Shaping a minibinder against an 8-oxo-dGTP diphosphatase

A phenylalanine on one of the target's helices stands out at this site, its ring surrounded by side chains from both helices of a 76-residue minibinder. The target is the 8-oxo-dGTP diphosphatase of Bacteriovorax sp. Seq25_V. All structures and binding outcomes here are predictions, with no measured affinities behind them.

Target sequence: MASLIDYAQQTGQLFKKCVEKHMRKFISFAMPIRTSREGITFYFQERKEAGALDGKLEFPGGKIEINESPVEACIREFEEEVGPRIAEPRFLQFSIDQFDYEDRQVQLYSFYLEVTDEDQFTDSLISKFIPFEMMKNEVIKLNLLDANFSIVMKFLEFKKSNIIGA

Starting binder: NNEDEALRINQKMEKLAKKIEKVFEKIEKVLKKMEGSDDEKDIEEFKKLLKELKELLEKFIELFKEYEKIQEKRNQ

Computed backbone of the complex, before any changes:
Amino acid sequence: MASLIDYAQQTGQLFKKCVEKHMRKFISFAMPIRTSREGITFYFQERKEAGALDGKLEFPGGKIEINESPVEACIREFEEEVGPRIAEPRFLQFSIDQFDYEDRQVQLYSFYLEVTDEDQFTDSLISKFIPFEMMKNEVIKLNLLDANFSIVMKFLEFKKSNIIGA
Amino acid sequence: NNEDEALRINQKMEKLAKKIEKVFEKIEKVLKKMEGSDDEKDIEEFKKLLKELKELLEKFIELFKEYEKIQEKRNQ
């Protein structure tokens, strides 16, 4: 009897750990931005945690929960982390990206939000202007995590094409 | 598209995984009751929980296979 109880407990814990390790994590996040002809201002949060990631710039976002769409998770995480509940149409989906690390697999749904002078929430964020000229060098200076670096660079190319081609 | 399909299957798998975890917890509890007695109701509950666990695991495995197929398409 005692050995069956231990076996059931250990099997349940193993199942939970296996699911957590082998299933992809699905994340939504939002890039608050201000567009100009010369470049893009990004609005970041500063990561607060002990260790190597402390002080890293990141965008508001988090895990897509059971029964949420990517944009619903984006709205919820933005409200929790930044403050305001932003209307869905203001969030424009930019891309879906996969990043496979040794210990986890992630799928990222990136959104962006053009901010206005009426958006008071930018006062609590860290603004960084990235000119289209020399943009790779400027983004490198931000020391972003690899996934954020990749998505920001892709977004800058997207906006550069649309603004210069217009 | 394959990305949105992967999310939907993953959400079904998470929901099912939570049900499986609850069944493991119920199994632990009924086994603890059976340490103190051979009550026929507890033995029957244990058998019922094992059948439920089997059915849930079978569904989880089917979803996992479908998930793997979608991941293989995305890598090609």
């Amino acid at each position: 009897m005692a050995s069956l109880i231990d076996y059931a407990q250990q099997t349940g814990q193993l199942f939970k750990k296996c699911v957590e390790k082998h299933m992809r994590k699905f994340i939504s996040f939002a890039m608050p931005i201000r567009t100009s002809r010369e470049g893009i201002t990004f609005y970041f949060q500063e990561r607060k945690e002990a260790g190597a990631l402390d002080g890293k710039l990141e965008f508001p976002g988090g895990k897509i929960e059971i029964n949420e769409s990517p944009v619903e998770a984006c709205i919820r995480e933005f409200e929790e982390e930044v403050g305001p509940r932003i209307a869905e149409p203001r969030f424009l989906q930019f891309s879906i990206d996969q990043f496979d690390y040794e210990d986890r697999q992630v799928q990222l749904y990136s959104f962006y939000l053009e901010v206005t002078d009426e958006d008071q929430f930018t006062d609590s964020l860290i603004s960084k202007f990235i000119p289209f000229e020399m943009m790779k060098n400027e983004v490198i200076k931000l020391n972003l995590l690899d996934a954020n670096f990749s998505i920001v660079m892709k977004f800058l190319e997207f906006k550069k094409s649309n603004i210069i081609g217009a | 598209n394959n990305e949105d399909e992967a999310l939907r299957i993953n959400q079904k798998m998470e929901k099912l995984a939570k049900k499986i975890e609850k069944v493991f917890e119920k199994i632990e509890k009924v086994l603890k009751k059976m340490e103190g007695s051979d009550d026929e109701k507890d033995i029957e509950e244990f058998k019922k929980l094992l059948k439920e666990l089997k059915e849930l695991l079978e569904k989880f495995i089917e979803l996992f296979k479908e998930y793997e197929k979608i991941q293989e398409k995305r890598n090609q």

That ring is target Phe15. Changes always refer to the binder, and each mutant is built on and compared with the running best, initially the starting design.

1. E3L with E28I, both in helix 1, scores above the starting design and becomes the running best. Leu3 keeps the glutamate's contacts with target Ile96, Gln107 and Tyr109 and adds Gln98. Ile28 adds target Ala8 to the existing Gln9 contact. Nonpolar side chains are probably easier to bury here than charges, though either change could be responsible.

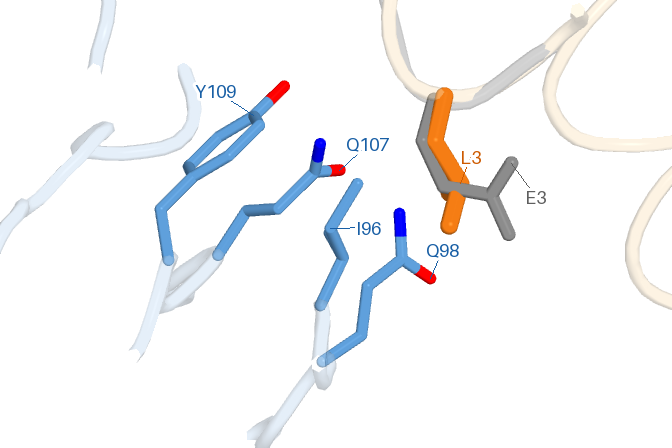
E3L beside target Ile96, Gln98, Gln107 and Tyr109, with the old side chain gray, the new one orange and the target blue. These views use one predicted model apiece and draw its polar contacts as dashes; the text counts only contacts that most of the models share.

2. K18V with E21R, midway along helix 1, is predicted to bind more weakly. The shorter Val18 only grazes target Ile66, where the lysine rested. Arg21 keeps the glutamate's contacts with target Phe15 and Lys16, but may suffer from placing one positive charge beside another.

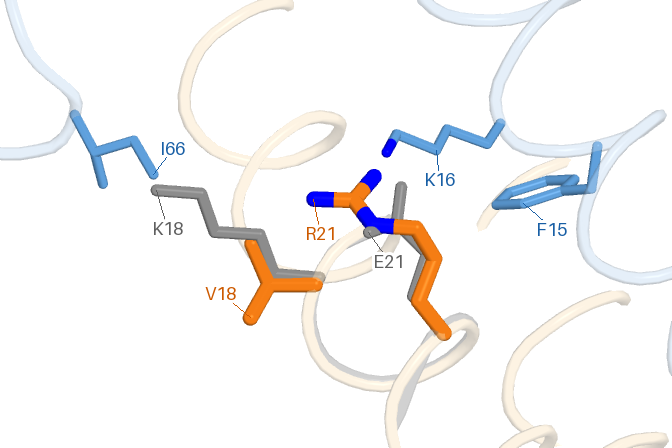
E21R and K18V with target Phe15, Lys16 and Ile66.

3. Q11N, I20V, L31K and E35Q, spread along helix 1, score far below the running best. No reliable pose emerges, so the new contacts are unknown. The original residues reached the target's Ile66 loop, Phe15 and N-terminus. Putting a charge where Leu31 met target Met1, Leu4 and Ile5 is one plausible cause.

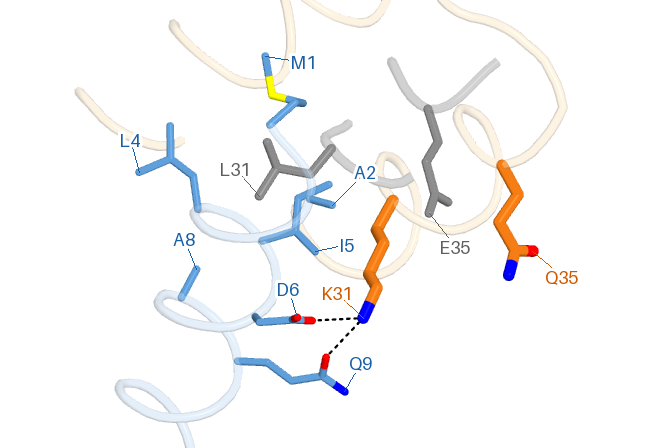
L31K and E35Q near target Met1, Leu4 and Ile5.

4. K15E with A17I, in helix 1, scores below the running best. Glu15 gives up a marginal contact with target Ile66, while Ile17 meets target Phe15 and Val19 as the alanine did. The extra bulk may nudge the helix, since binder Leu3 moves from target Ile96 and Gln107 to Phe26 and Pro70.

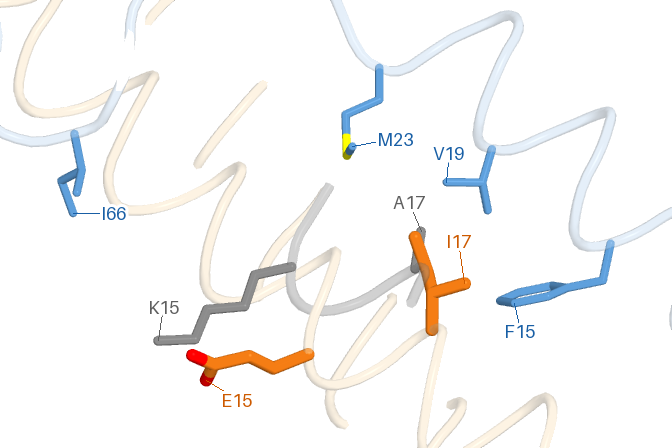
A17I and K15E with target Phe15, Val19, Met23 and Ile66.

5. With E14R, K15I, E21Q and F24E in helix 1, predicted binding is much weaker. Arg14 trades a salt bridge with target Lys63 for a backbone hydrogen bond to Ile64, and Ile15 settles against target Ile66. Gln21 loses target Phe15. Glu24 hardly reaches target Gly12, where the phenylalanine covered both Thr11 and Gly12. Lost packing along this helix may outweigh the gains at the loop.

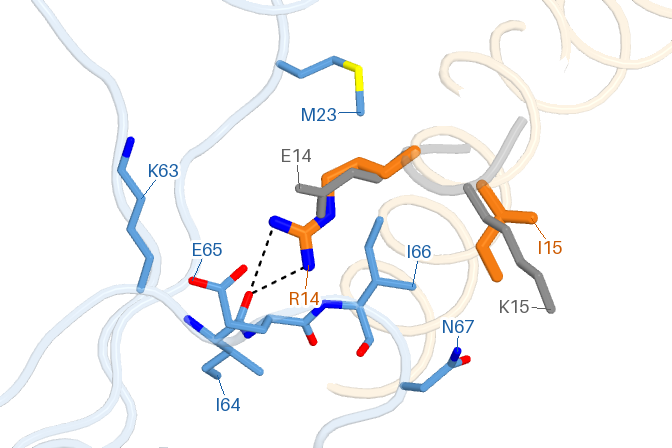
E14R and K15I near target Lys63, Ile64 and Ile66.

6. L7F in helix 1 and F60E in helix 2 together score below the running best. Phe7 retains the leucine's partners, target Phe26, Ile64, Pro70 and Tyr109. Binder Phe60 covered target Phe15, Val19 and Met23, whereas Glu60 merely brushes Val19. Replacing a ring with a charge at this greasy patch is the likelier cost.

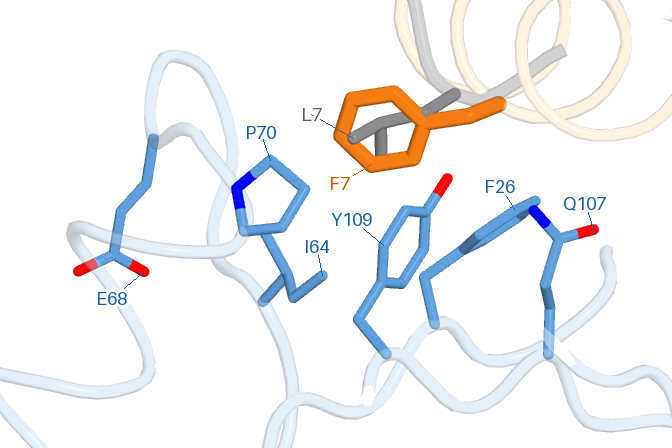
L7F among target Phe26, Ile64, Pro70 and Tyr109.

7. E35F, at the far end of helix 1, scores about level with the running best and is not kept. The ring retains target Met1 and exchanges Ile5 for Ala2. Added hydrophobic surface seems to earn little at this edge.

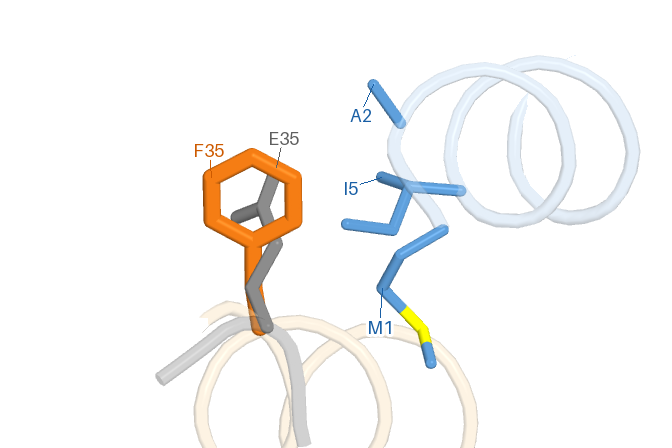
E35F beside target Met1, Ala2 and Ile5.

8. E14A, E21Y and L31W in helix 1, with Y67I in helix 2, are predicted to weaken binding. Ala14 cannot form the salt bridge to target Lys63, Tyr21 keeps target Phe15 and Lys16, and Ile67 loses faint contacts with target Arg24 and Phe26. Binder Trp31, Met34 and Glu35 all lose target Met1, suggesting that the bulky tryptophan disturbs this end.

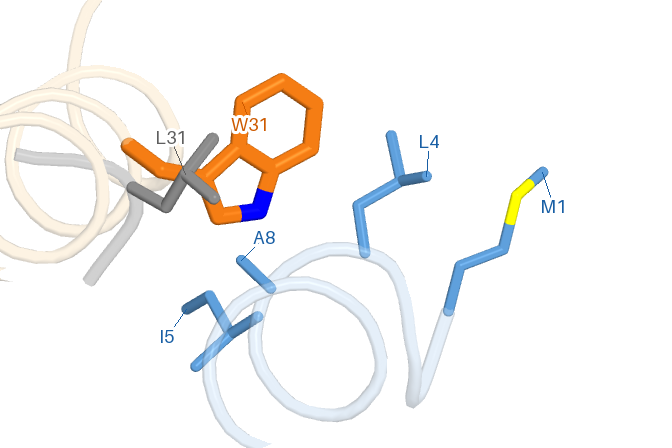
L31W with target Met1, Leu4, Ile5 and Ala8.

9. M34I with E35K, closing helix 1, leaves predicted binding essentially unchanged and is set aside. Both residues still touch target Met1, though position 35 loses Ile5. That position appears tolerant even of a charge reversal.

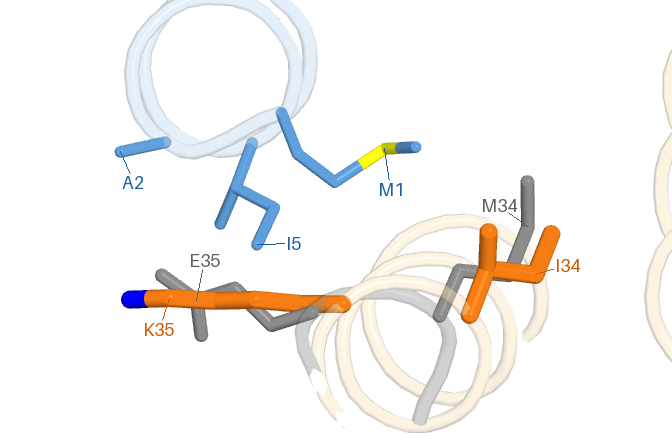
E35K and M34I near target Met1, Ala2 and Ile5.

10. N10Q and E21Y in helix 1, with Q71I and N75D in helix 2, score above the running best, and all are carried forward. The longer Gln10 leaves target Phe26 to lie against Met23 and hydrogen-bond to the Arg24 backbone. Ile71 firms up a faint contact with target Arg24, and Asp75 brings a complementary charge just within reach of it. Tyr21 has no stable contact in this model, and binder Leu3 shifts to target Phe26, Ile64 and Pro70. The gain may arise around target Arg24, but no change is isolated.

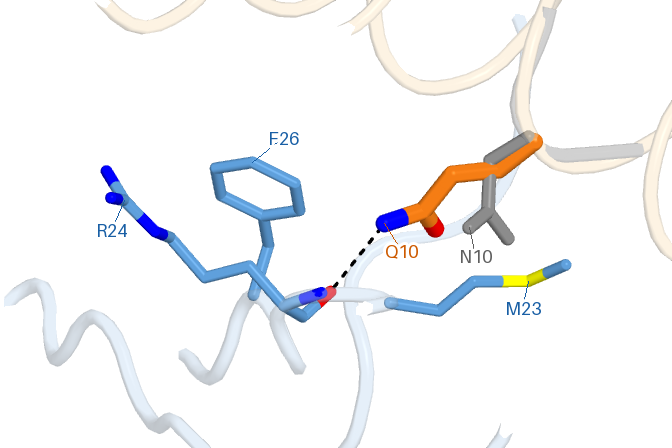
N10Q with target Met23, Arg24 and Phe26, the old binder laid onto the new pose.

11. F24N alone, in helix 1, is predicted to bind far more weakly. The asparagine hydrogen-bonds to the backbone of target Ala8 but abandons Thr11 and Gly12. Glycine has no side chain, so it likely leaves a shallow hollow that a flat ring fills and a small polar group cannot.

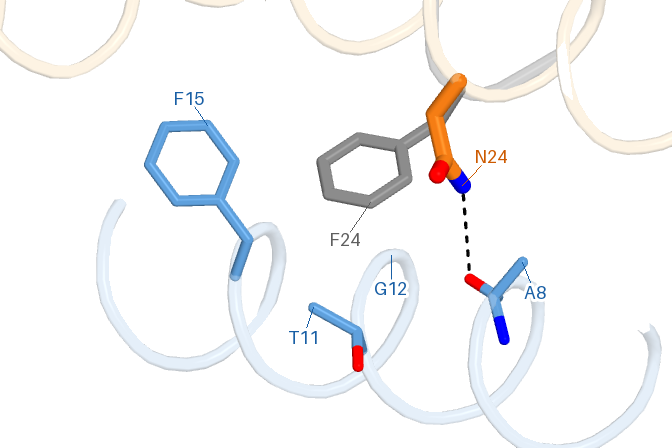
F24N near target Ala8, Thr11, Gly12 and Phe15.

12. L7I, Q10E, I20V and K32W, all in helix 1, fall far below the running best in score. Ile7 adds target Ile64, while Val20 and Trp32 keep target Phe15 and Ile5, respectively. Glu10 replaces the hydrogen bond to the target's Arg24 backbone with salt bridges to Lys25 and Lys63. The contacts do not readily explain so large a drop.

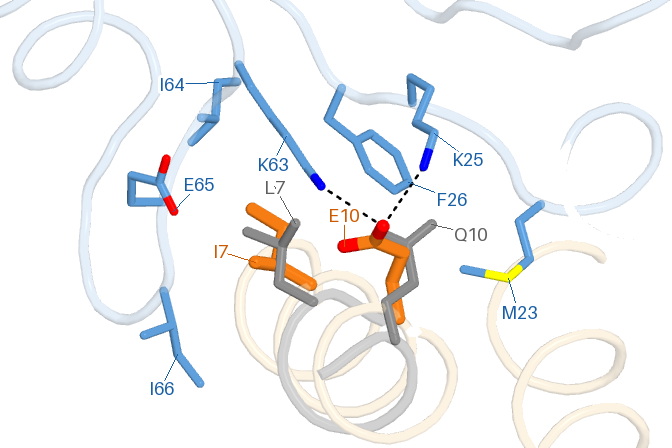
L7I and Q10E with target Lys25, Phe26, Lys63 and Ile64.

13. A17I, F24Y and I28Y in helix 1, plus R74N in helix 2, score far below the running best. Ile17 packs more fully on target Phe15 and Val19 and reaches Met23, which binder Phe60 loses. Tyr24 loses target Thr11, Tyr28 swaps target Ala8 for Ile5, and Asn74, like the arginine, makes only glancing contact. Three larger side chains may crowd the meeting of the helices.

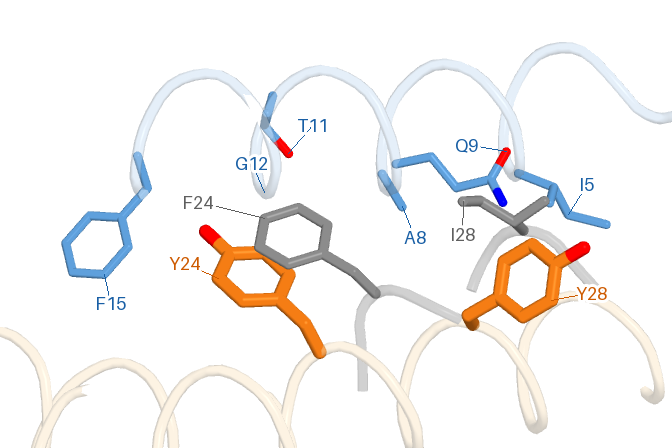
F24Y and I28Y against target Ile5, Gln9, Thr11 and Gly12.

14. I27V with K32I, late in helix 1, scores much the same as the running best and is dropped. Position 27 still only grazes target Ala8, and position 32 loosens its contact with target Ile5. Both look peripheral.

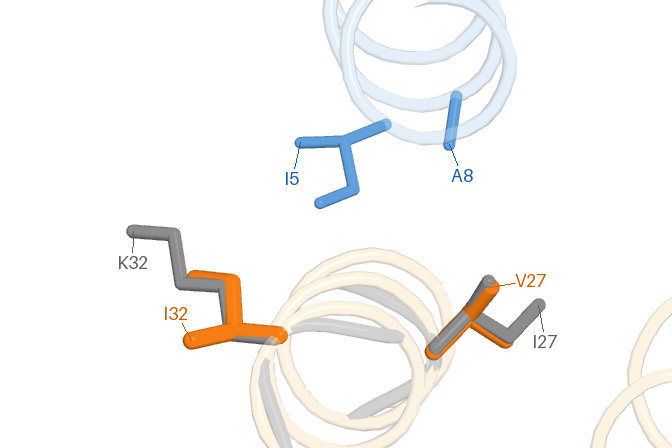
K32I and I27V with target Ile5 and Ala8.

15. R74I, near the end of helix 2, is predicted to bind more tightly and becomes the running best. The arginine only skimmed target Ile96, Gln107 and Tyr109, whereas the isoleucine rests on Phe26. Binder Leu7 moves from that ring to target Ile64. A compact nonpolar group probably suits the aromatic surface, and it removes a positive charge near target Arg24.

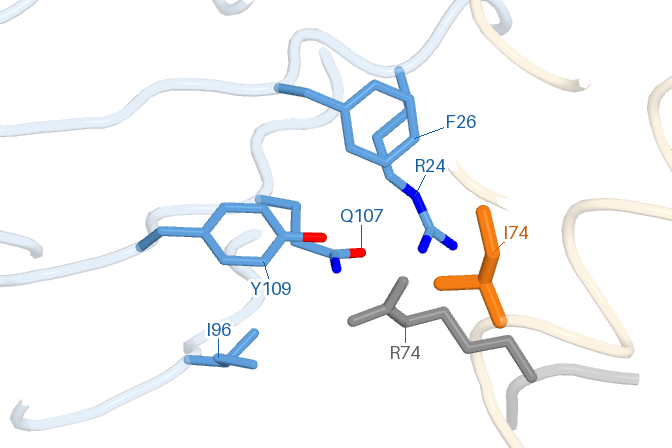
R74I with target Arg24, Phe26, Ile96, Gln107 and Tyr109.

16. L7Y with Y21R, in helix 1, scores far below the running best. Tyr7 adds target Phe26, Lys63, Glu65 and a backbone hydrogen bond to Ile64, but binder Arg8 and Gln11 lose target Ile66. Tyr21, by now lying on target Phe15 and Lys16, gives way to an arginine that holds neither. Crowding at the loop and repulsion from Lys16 could both contribute.

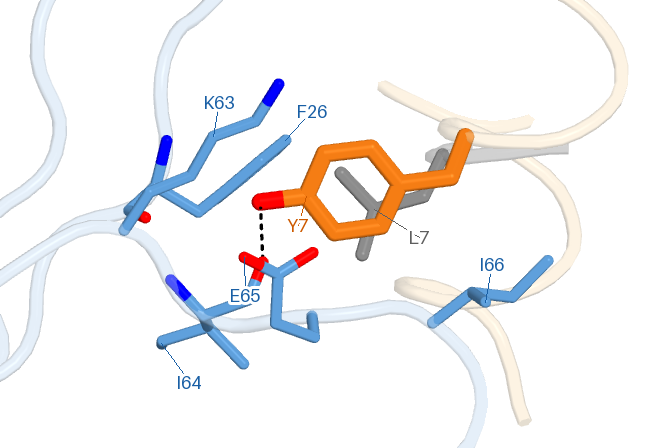
L7Y among target Phe26, Lys63, Ile64, Glu65 and Ile66.

The best design overall is mutant 15, which carries E3L, N10Q, E21Y, E28I, Q71I, R74I and N75D. It scores far above the start, with a confidently predicted interface.

Final binder: NNLDEALRIQQKMEKLAKKIYKVFEKIIKVLKKMEGSDDEKDIEEFKKLLKELKELLEKFIELFKEYEKIIEKIDQ

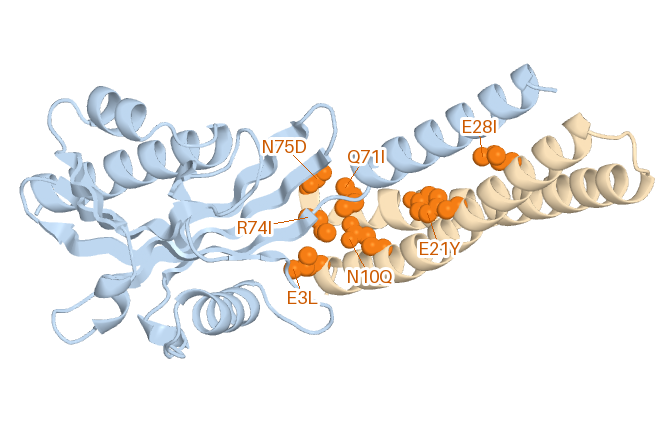
The final complex, target pale blue and binder pale orange, with side chains that differ from the start as orange spheres.

The predictions favor nonpolar cover along the target's helices: binder Phe24 over Thr11 and Gly12, Ile28 on Ala8, Leu31 on Leu4 and Ile5, and Ile20, Leu57 and Phe60 around Phe15. They also favor aliphatic side chains at the other end, with binder Leu3 and Ile74 on target Phe26 and Leu7 on Ile64 and Ile66. Around target Arg24, the favored arrangement has backbone hydrogen bonds from binder Gln10 and Tyr67, packing from Ile71 and a salt bridge from Asp75. Binder positions 27, 32, 34 and 35 appear to allow some variation.

The clearest thing to avoid is a small polar residue at binder position 24. On weaker evidence, drawn from combined changes, the predictions also disfavor charge at 31 or 60, arginine at 21, and extra bulk at 7, 17 or 31.